Reading an antibody interface through its mutants

The starting design is an antibody Fv that sits against an ASCH domain-containing protein from Bacteroidales, gripping mainly its loops. Every structure and outcome here is a computed prediction, and none has been checked at the bench.

Target sequence: MTTQEKEKTVVITLAKKFFAKHISSGKNTNFRKHLEEGRKIHTIRSNYDMWSHDINKINNGGYVLSIRQWQDKPYRSRQEEIKRLSKVGYERITMEYNPDTKEIKAIINGRQYLDVRKIAENDGLRWEDFTDWFFGQGMKKTLFQGIIIHFTDFRYQR

Starting design: VH: EVQLVQSGPEVKKPGASIKVSCRASGYSFTDFEFTWVRQAPGQGLEWMGWINGNNGDTNSAQKFQGRVTMTTDTSTSTAYMEVRSLRSDDTAVYYCAREPIYYNPEYYDEYWGQGTLVTVSS VL: DIVMTQSPLSLPVTLGQPASISCRSSRGLLGSDGDNYLNWFQQRPGQSPRRLIHNALFRDSGVPDRFSGSGSRTDFTLKISRVEAEDVGVYYCMQTRQSTPTFGQGTKVEIK

Folding the sequences together gives this model.
Amino acid sequence: MTTQEKEKTVVITLAKKFFAKHISSGKNTNFRKHLEEGRKIHTIRSNYDMWSHDINKINNGGYVLSIRQWQDKPYRSRQEEIKRLSKVGYERITMEYNPDTKEIKAIINGRQYLDVRKIAENDGLRWEDFTDWFFGQGMKKTLFQGIIIHFTDFRYQR
Amino acid sequence: EVQLVQSGPEVKKPGASIKVSCRASGYSFTDFEFTWVRQAPGQGLEWMGWINGNNGDTNSAQKFQGRVTMTTDTSTSTAYMEVRSLRSDDTAVYYCAREPIYYNPEYYDEYWGQGTLVTVSS
Amino acid sequence: DIVMTQSPLSLPVTLGQPASISCRSSRGLLGSDGDNYLNWFQQRPGQSPRRLIHNALFRDSGVPDRFSGSGSRTDFTLKISRVEAEDVGVYYCMQTRQSTPTFGQGTKVEIK
Repeated sequence: MTTQEKEKTVVITLAKKFFAKHISSGKNTNFRKHLEEGRKIHTIRSNYDMWSHDINKINNGGYVLSIRQWQDKPYRSRQEEIKRLSKVGYERITMEYNPDTKEIKAIINGRQYLDVRKIAENDGLRWEDFTDWFFGQGMKKTLFQGIIIHFTDFRYQR
Repeated sequence: EVQLVQSGPEVKKPGASIKVSCRASGYSFTDFEFTWVRQAPGQGLEWMGWINGNNGDTNSAQKFQGRVTMTTDTSTSTAYMEVRSLRSDDTAVYYCAREPIYYNPEYYDEYWGQGTLVTVSS
Repeated sequence: DIVMTQSPLSLPVTLGQPASISCRSSRGLLGSDGDNYLNWFQQRPGQSPRRLIHNALFRDSGVPDRFSGSGSRTDFTLKISRVEAEDVGVYYCMQTRQSTPTFGQGTKVEIK
């Protein structure tokens, strides 16, 4: 090669604080701490098609996942890189929320996963914070569709 | 509900300074960004700058750098914007707006002050 | 700075009919999170601006569902499905993808 290629990255950011209107608004998420401790082993995002495409670039070689955190507002503050991964997994997730019972039904890769509280734990969140993150505070939202981005070899569906 | 209340209208001579205040009701100040926007008579909106209520970081449009200062006072939940060396073309309504630093795109709001008319005339 | 260009600059509308405003940016507004950092504002005569749509697609709280945003990267549209008399005013797009936000020129909406 006549020029050196720089390592190509896929960037994902972890929120430093809970967002406005969340029940824990203004408090630290501690996602960085939980990631470093091995408690947070994945993150959950919408837009399955975009993320699965980008993760495949990592797993096909030539890209790494750069896990970062904005120190304050996105595009208004510096990012700090927390961790780099050259191997990243993913699974499709659908969550259905019943506002009357306050229960969540999780479908991962097309099959129901019964231990939904384990999903919150692995995401590095208390159950109440996890529930409110996706289905809280007057949203009237009963459906979430997206992707579990796995930072480890753990999988819900083997 | 959340309200932003700005200081009242002012008339200034060229060369003077103006400091506009924007008081936010009922909140911890530190997790909000304040934005300053002005509108000259008959003209569109012009972004002036933002200040991070958490850490005091600022940025401003290039045309205002060197003569605009933005500050906050967390004890009174008030943002301030000062324009020095006023000229007649600084005559405008000056607005503040506030939005959270951390937000869910599907679920957040922005609030605006009522505007402050600043007239610069000799 | 990113230049935001609105079209049309003046839009006469008929009550009860749809209306559409375009906004084009000189650079892509797509962030790494998959969102486009483009907001829409309404300013009624004599009033402060009010945000209608944030991040291209999302209605702010209390904004009627006749308002919708669409588009991606550099080309964005605000639609009003059925114009009401209260919709008169000037509409602005604004990018927030960079640390120096910029407004479009505005589109004046008037009843014919």

Antibody residues are marked heavy or light and numbered sequentially along each chain; all others belong to the target. The antibody meets a basic surface with acidic side chains: heavy D31 pairs with K17, heavy E33 with K73 and R76, heavy E99 with K73, heavy E106 with K141, and heavy D109 with K21. In CDR-H3, heavy Y102 lies against K16, K17, F19 and D72, while light Y37 and light R97 rest on Y75. Each mutant is made from the incumbent, the best design so far, and compared with it.

With heavy Y107→R in CDR-H3 and light G34→R in CDR-L1, the first mutant scores above the starting design. The tyrosine lies against K21 and M139. Heavy R107 keeps these contacts, reaches F19 and G136, forms a salt bridge with D132, and hydrogen-bonds to the backbones of K21, D132 and Q137. Where glycine only brushes M50, light R34 leans on M50 and W51 and pairs with D54. Each arginine finds an acidic partner on a helix, so either could explain the gain. Both are carried forward.

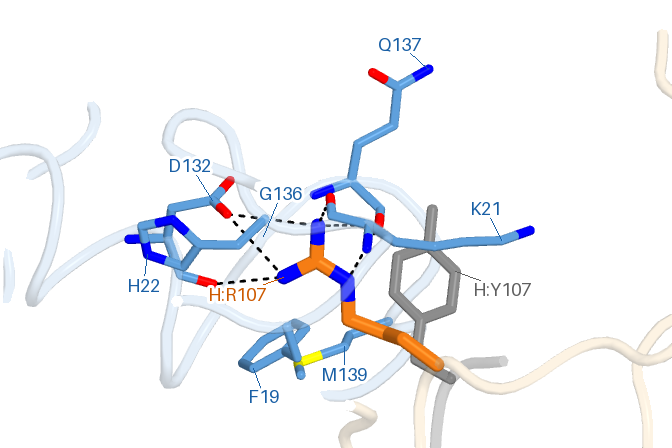
Heavy Y107→R, with the old side chain gray, the new one orange, and target residues including K21, D132 and M139 blue. Here and below, any dashes link polar atoms that lie close in one sampled model; a bond that most other predictions lack is treated as absent in the text.

Heavy Y103→H with light S99→R is predicted to impair binding severely. The original residues make only glancing contact, heavy Y103 with F19 and light S99 with Y75 and R76, yet the mutant cannot be placed reliably on the target. Such faint contacts do not explain the loss, and the incumbent stays.

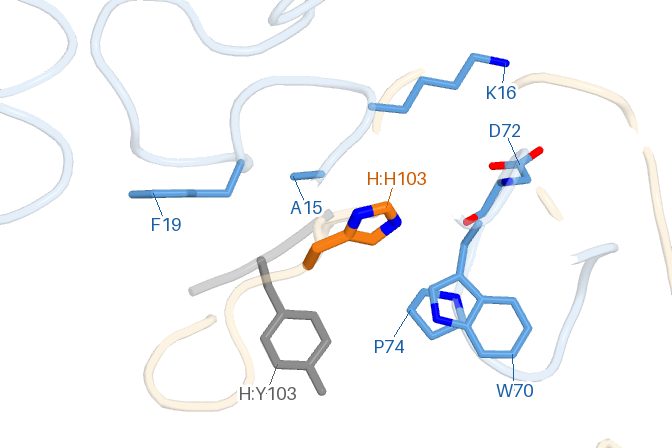
Heavy Y103→H, overlaid on the earlier pose near target F19, W70 and D72.

A mutant combining heavy Y102→V, heavy N104→I, heavy R107→N and light R97→F scores far below the incumbent. It has no dependable pose, so we must reason from the old contacts. Valine probably cannot span K17, F19 and D72 as the tyrosine does, and asparagine has no charge to offer D132. The contacts of heavy N104 with F19 and light R97 with Y75 are also at stake, so no single mutation can be blamed.

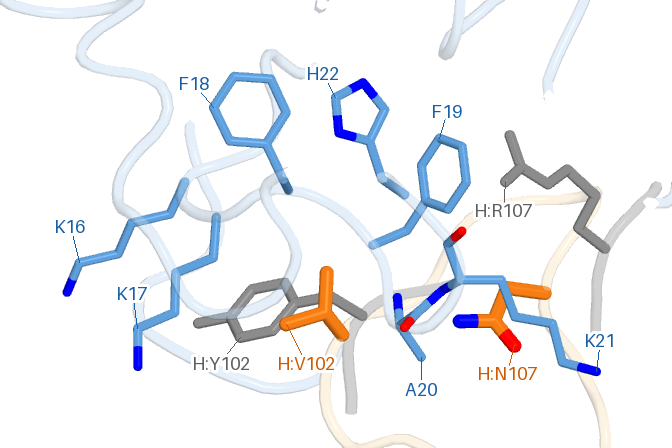
Heavy R107→N and heavy Y102→V, overlaid on the earlier pose along target K16 to H22.

Heavy I101→F and heavy Y111→F, both in CDR-H3, are together predicted to diminish binding sharply. Heavy I101 fits against D72 and K73, whereas heavy Y111 only grazes K21. A rigid ring may be too bulky for the isoleucine's place, though the mutant's position is too uncertain to show this.

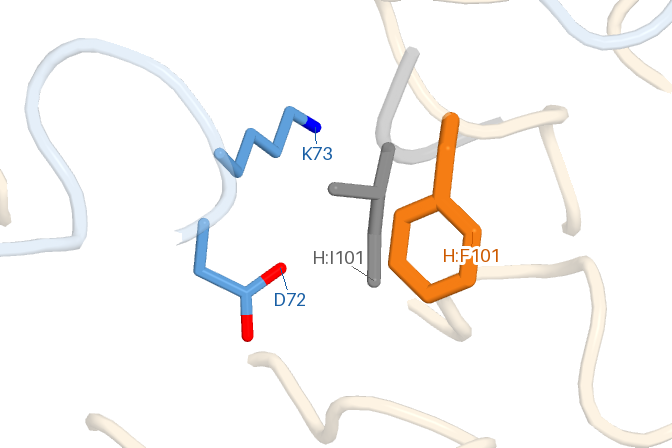
Heavy I101→F, overlaid on the earlier pose beside target D72 and K73.

Pairing heavy E33→D in CDR-H1 with light T96→E in CDR-L3 gives a mutant that scores far below the incumbent. The shorter aspartate keeps the salt bridge to R76 but loses K73. Light E96 pairs with both, replacing a hydrogen bond from its backbone to R76. Other contacts appear nearby, but light Q98 loses its bond to R76 and heavy E106 its bridge to K141. New charge pairs apparently need not make up for the arrangement they disturb.

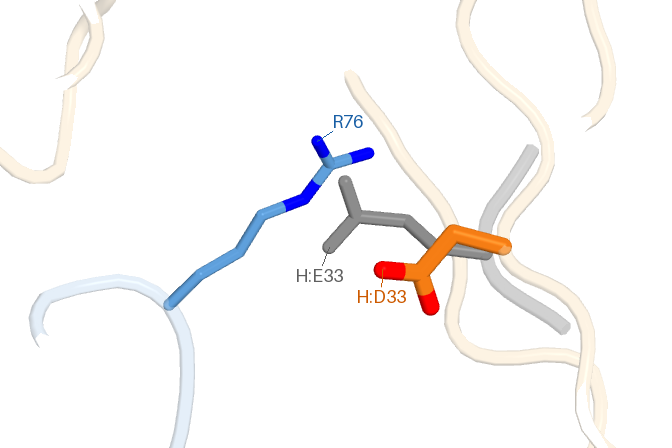
Heavy E33→D beside target R76, with the old binder overlaid on the new pose.

Heavy I101→L with light S32→L is predicted to improve binding. Heavy L101 stays against K73 but leaves D72. Light L32, like the serine, touches V11 and bonds to Y75 through its backbone. Elsewhere heavy Y102 gains contact with K16, while heavy D31 loses its bridge to K17 and heavy N55 its bond to D72. These mixed changes offer no clear reason for the gain, but the mutant becomes the incumbent.

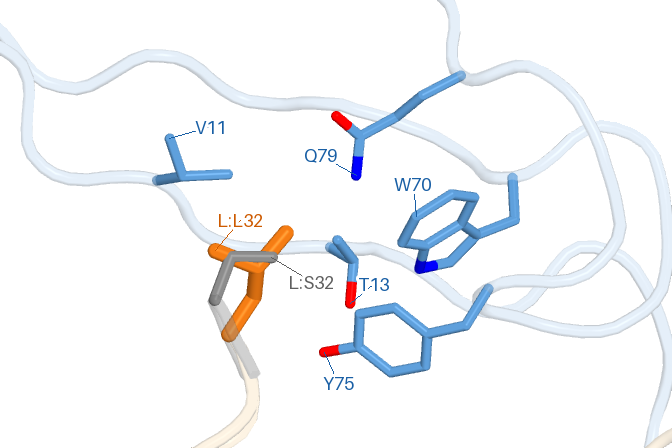
Light S32→L near target V11, T13 and Y75.

Light T96→S and light P101→L, both in CDR-L3, leave predicted binding essentially unchanged. The backbone hydrogen bond from light 96 to R76 fades, and leucine skims R76 just as proline does. This edge of the interface seems tolerant of the pair, but the incumbent is retained.

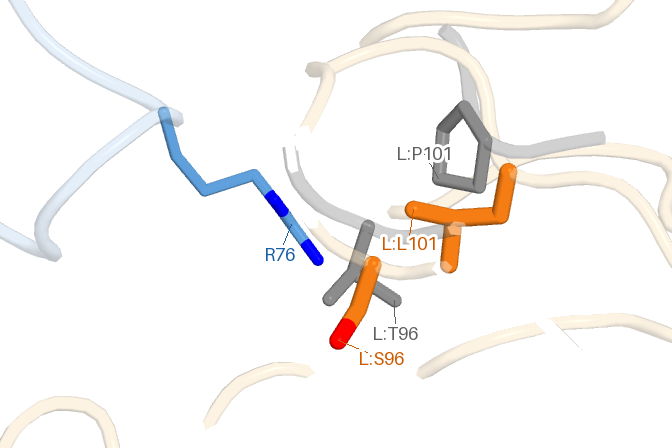
Light T96→S and light P101→L beside target R76.

Heavy D31→T with heavy R107→K is predicted to impair binding greatly. Heavy 31 makes little contact before or after, which casts suspicion on the lysine. It still lies along F19, K21 and M139, but lacks the D132 salt bridge and the hydrogen bonds to the D132 and Q137 backbones. Positive charge alone may be insufficient here: arginine's flat guanidinium group reaches farther and can donate hydrogen bonds across a broader front.

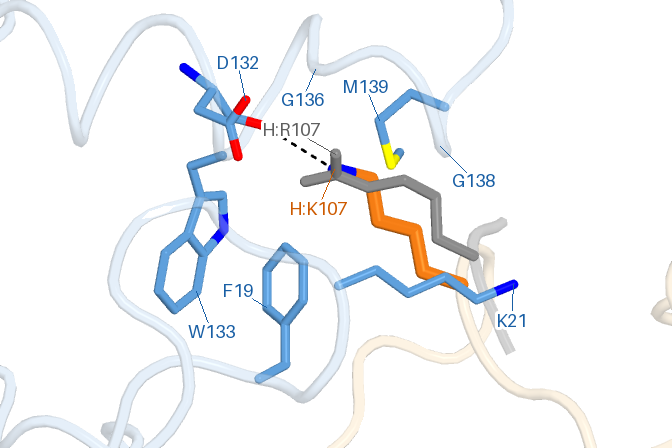
Heavy R107→K among target F19, K21, D132 and M139.

The combination of heavy N54→D, heavy Y102→T, light L32→H and light R34→L scores far below the incumbent. No trustworthy pose emerges. Heavy N54, in CDR-H2, hydrogen-bonds to D72, which an aspartate might repel. Threonine lacks the tyrosine's broad ring, histidine alters the side chain facing V11, and light L34 cannot form a salt bridge with target D54. Any of these could contribute.

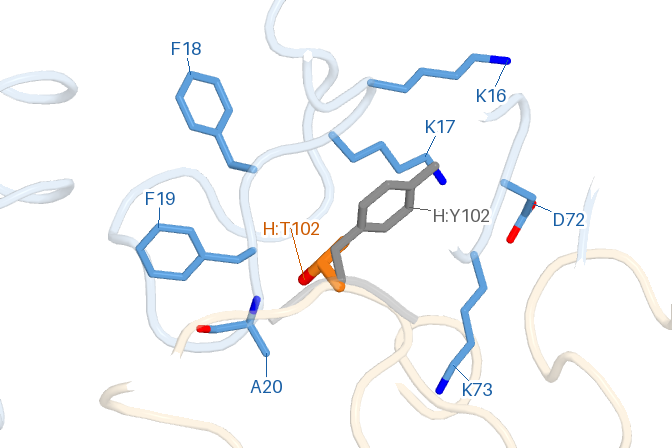
Heavy Y102→T, overlaid on the earlier pose near target K16, K17, F19 and D72.

Heavy N55→H, heavy N104→F, light R34→T and light Y37→W are jointly predicted to diminish binding steeply. The antibody adopts a different pose. Heavy 104 leaves F19, light 34 leaves M50, W51 and D54, and light 37 leaves Y75. Heavy 55, formerly at the fringe of D72, now bonds to target D54 and touches Y63. These contacts probably reflect the relocation more than any local preference.

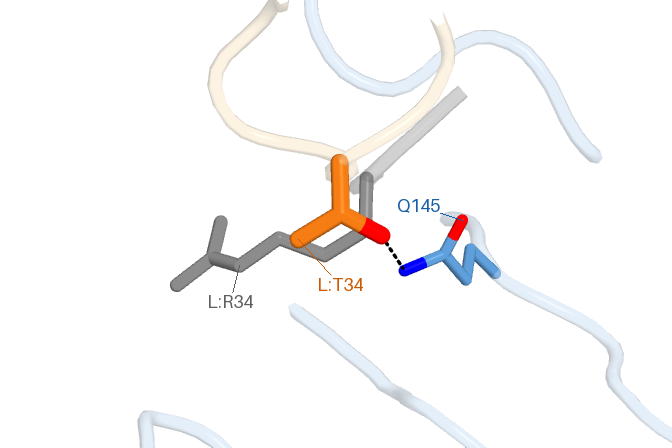
Light R34→T near target Q145, with the old binder overlaid on the new pose.

With heavy E33→W and heavy N104→E, the design scores far below the incumbent. Tryptophan lies against K73 and R76 but cannot replace the glutamate's salt bridges. The pose shifts, heavy 104 moves from F19 to W133, and heavy L101 and heavy Y102 lose contact with K73 and F19, respectively. Lost charge pairing and a displaced CDR-H3 are both plausible causes.

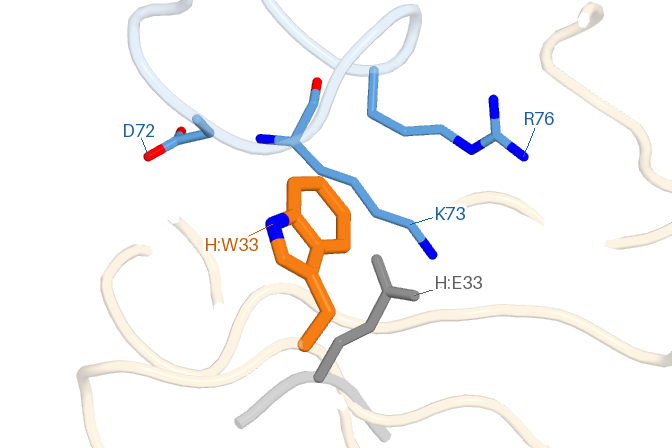
Heavy E33→W beside target D72, K73 and R76.

Heavy N104→Q, light L32→S and light T96→S together are predicted to impair binding severely. In the incumbent, heavy N104 touches F19, light L32 meets V11 and Y75, and the light T96 backbone bonds to R76. The mutant has no reliable placement, and the old contacts do not explain why such modest changes cost so much.

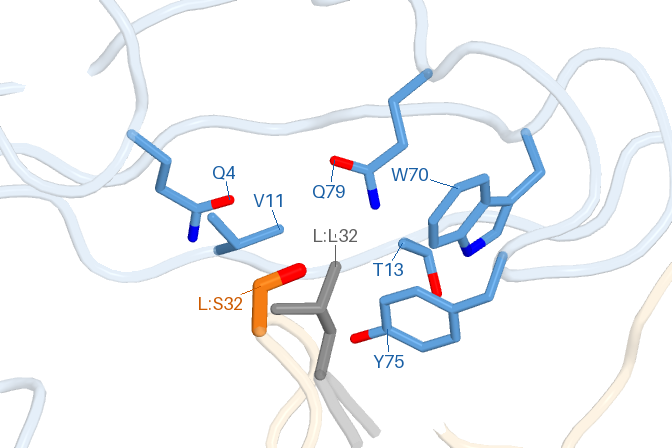
Light L32→S near target V11, T13 and Y75.

Heavy N104→Q, now with heavy Y108→N and light P101→L, is predicted to boost binding. Glutamine, one methylene longer than asparagine, keeps F19 while reaching M139 and hydrogen-bonding to the W133 backbone. Heavy 108 goes from no stable contact to grazing K21, and light 101 remains marginal to R76. The glutamine's reach is the most visible explanation, though it is not isolated and the preceding mutant carries it too. All three mutations enter the incumbent.

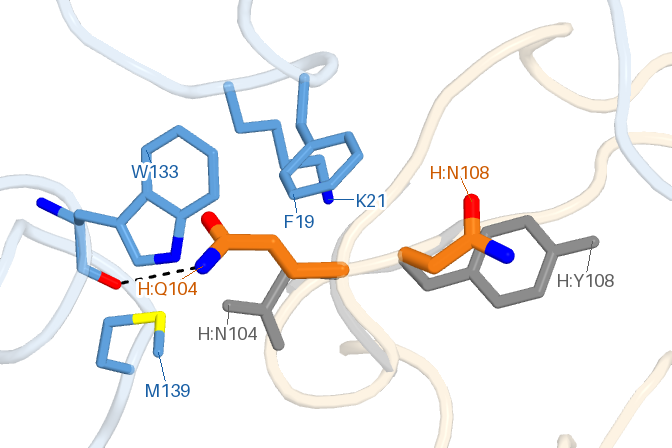
Heavy N104→Q and heavy Y108→N with target F19, K21, W133 and M139.

A mutant carrying heavy Q104→D, heavy R107→Y and light R97→Y scores far below this incumbent. Its pose is unresolved. Aspartate cannot donate the glutamine's hydrogen bond to W133, heavy Y107 gives up the charge that pairs with D132, and light Y97 changes the surface facing Y75. Weaker anchoring of CDR-H3 is a reasonable inference.

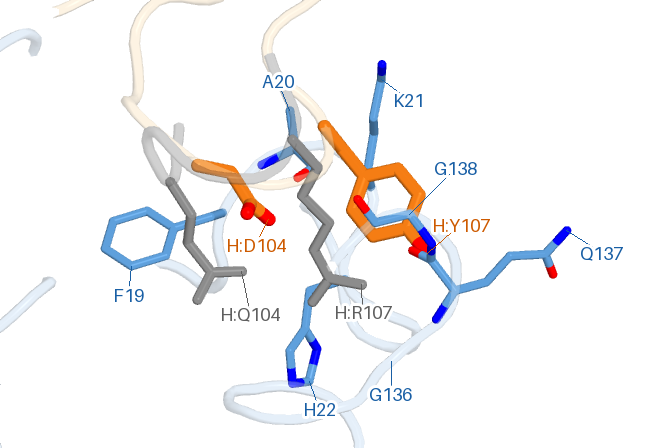
Heavy R107→Y and heavy Q104→D, overlaid on the earlier pose near target F19, K21 and Q137.

Heavy T30→K, light L32→S, light D33→Q and light T96→S are together predicted to improve binding. Light D33 only skirts N47, W51 and Y75, but the glutamine settles against I12, T13 and W51 and hydrogen-bonds to R45 and the backbones of V11 and T13. An amide both donates and accepts hydrogen bonds, which suits exposed strand backbone and probably helps here. Heavy 30 has no lasting contact either way, and both serines preserve their predecessors' contacts. Although light R34 now lies near the like-charged K57, all four mutations are kept.

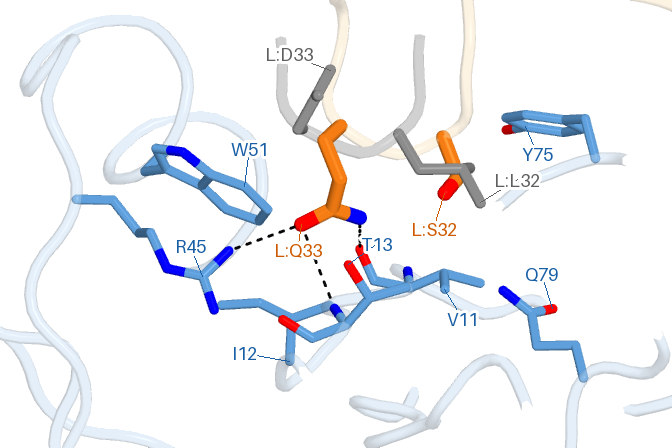
Light D33→Q and light L32→S with target V11, I12, T13, R45 and W51.

This mutant is the best design overall and scores far above the start. It carries heavy T30→K, heavy I101→L, heavy N104→Q, heavy Y107→R and heavy Y108→N, with light D33→Q, light G34→R, light T96→S and light P101→L. Light 32 has returned to serine.

Final design: VH: EVQLVQSGPEVKKPGASIKVSCRASGYSFKDFEFTWVRQAPGQGLEWMGWINGNNGDTNSAQKFQGRVTMTTDTSTSTAYMEVRSLRSDDTAVYYCAREPLYYQPERNDEYWGQGTLVTVSS VL: DIVMTQSPLSLPVTLGQPASISCRSSRGLLGSQRDNYLNWFQQRPGQSPRRLIHNALFRDSGVPDRFSGSGSRTDFTLKISRVEAEDVGVYYCMQSRQSTLTFGQGTKVEIK

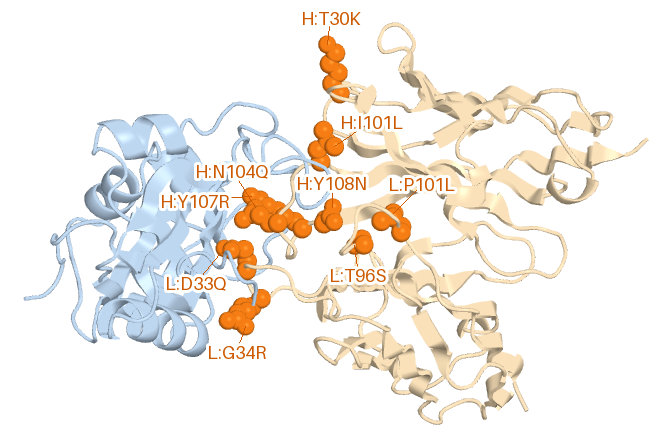
The final complex, with the target pale blue, the binder pale orange, and side chains that differ from the start as orange spheres.

For this target, the predictions favor acids facing the basic loops: glutamate at heavy 33 for K73 and R76, supported by heavy E99 at K73 and heavy D109 at K21. In CDR-H3 they favor an aliphatic residue at heavy 101, tyrosine at heavy 102, and arginine at heavy 107 for D132. Arginine at light 34 supplies a partner for target D54, and glutamines at heavy 104 and light 33 reach target backbone. Around Y75, the best design retains light Y37 and light R97.

The predictions argue against replacing heavy R107, even with lysine, shrinking heavy Y102, shortening or neutralizing heavy E33, putting phenylalanine at heavy 101, or placing acidic or bulky hydrophobic residues at heavy 104. These preferences are all inferred from combined mutations, and context matters: heavy Q104, light S32 and light S96 score far below the incumbent when introduced together, yet all appear in the best design.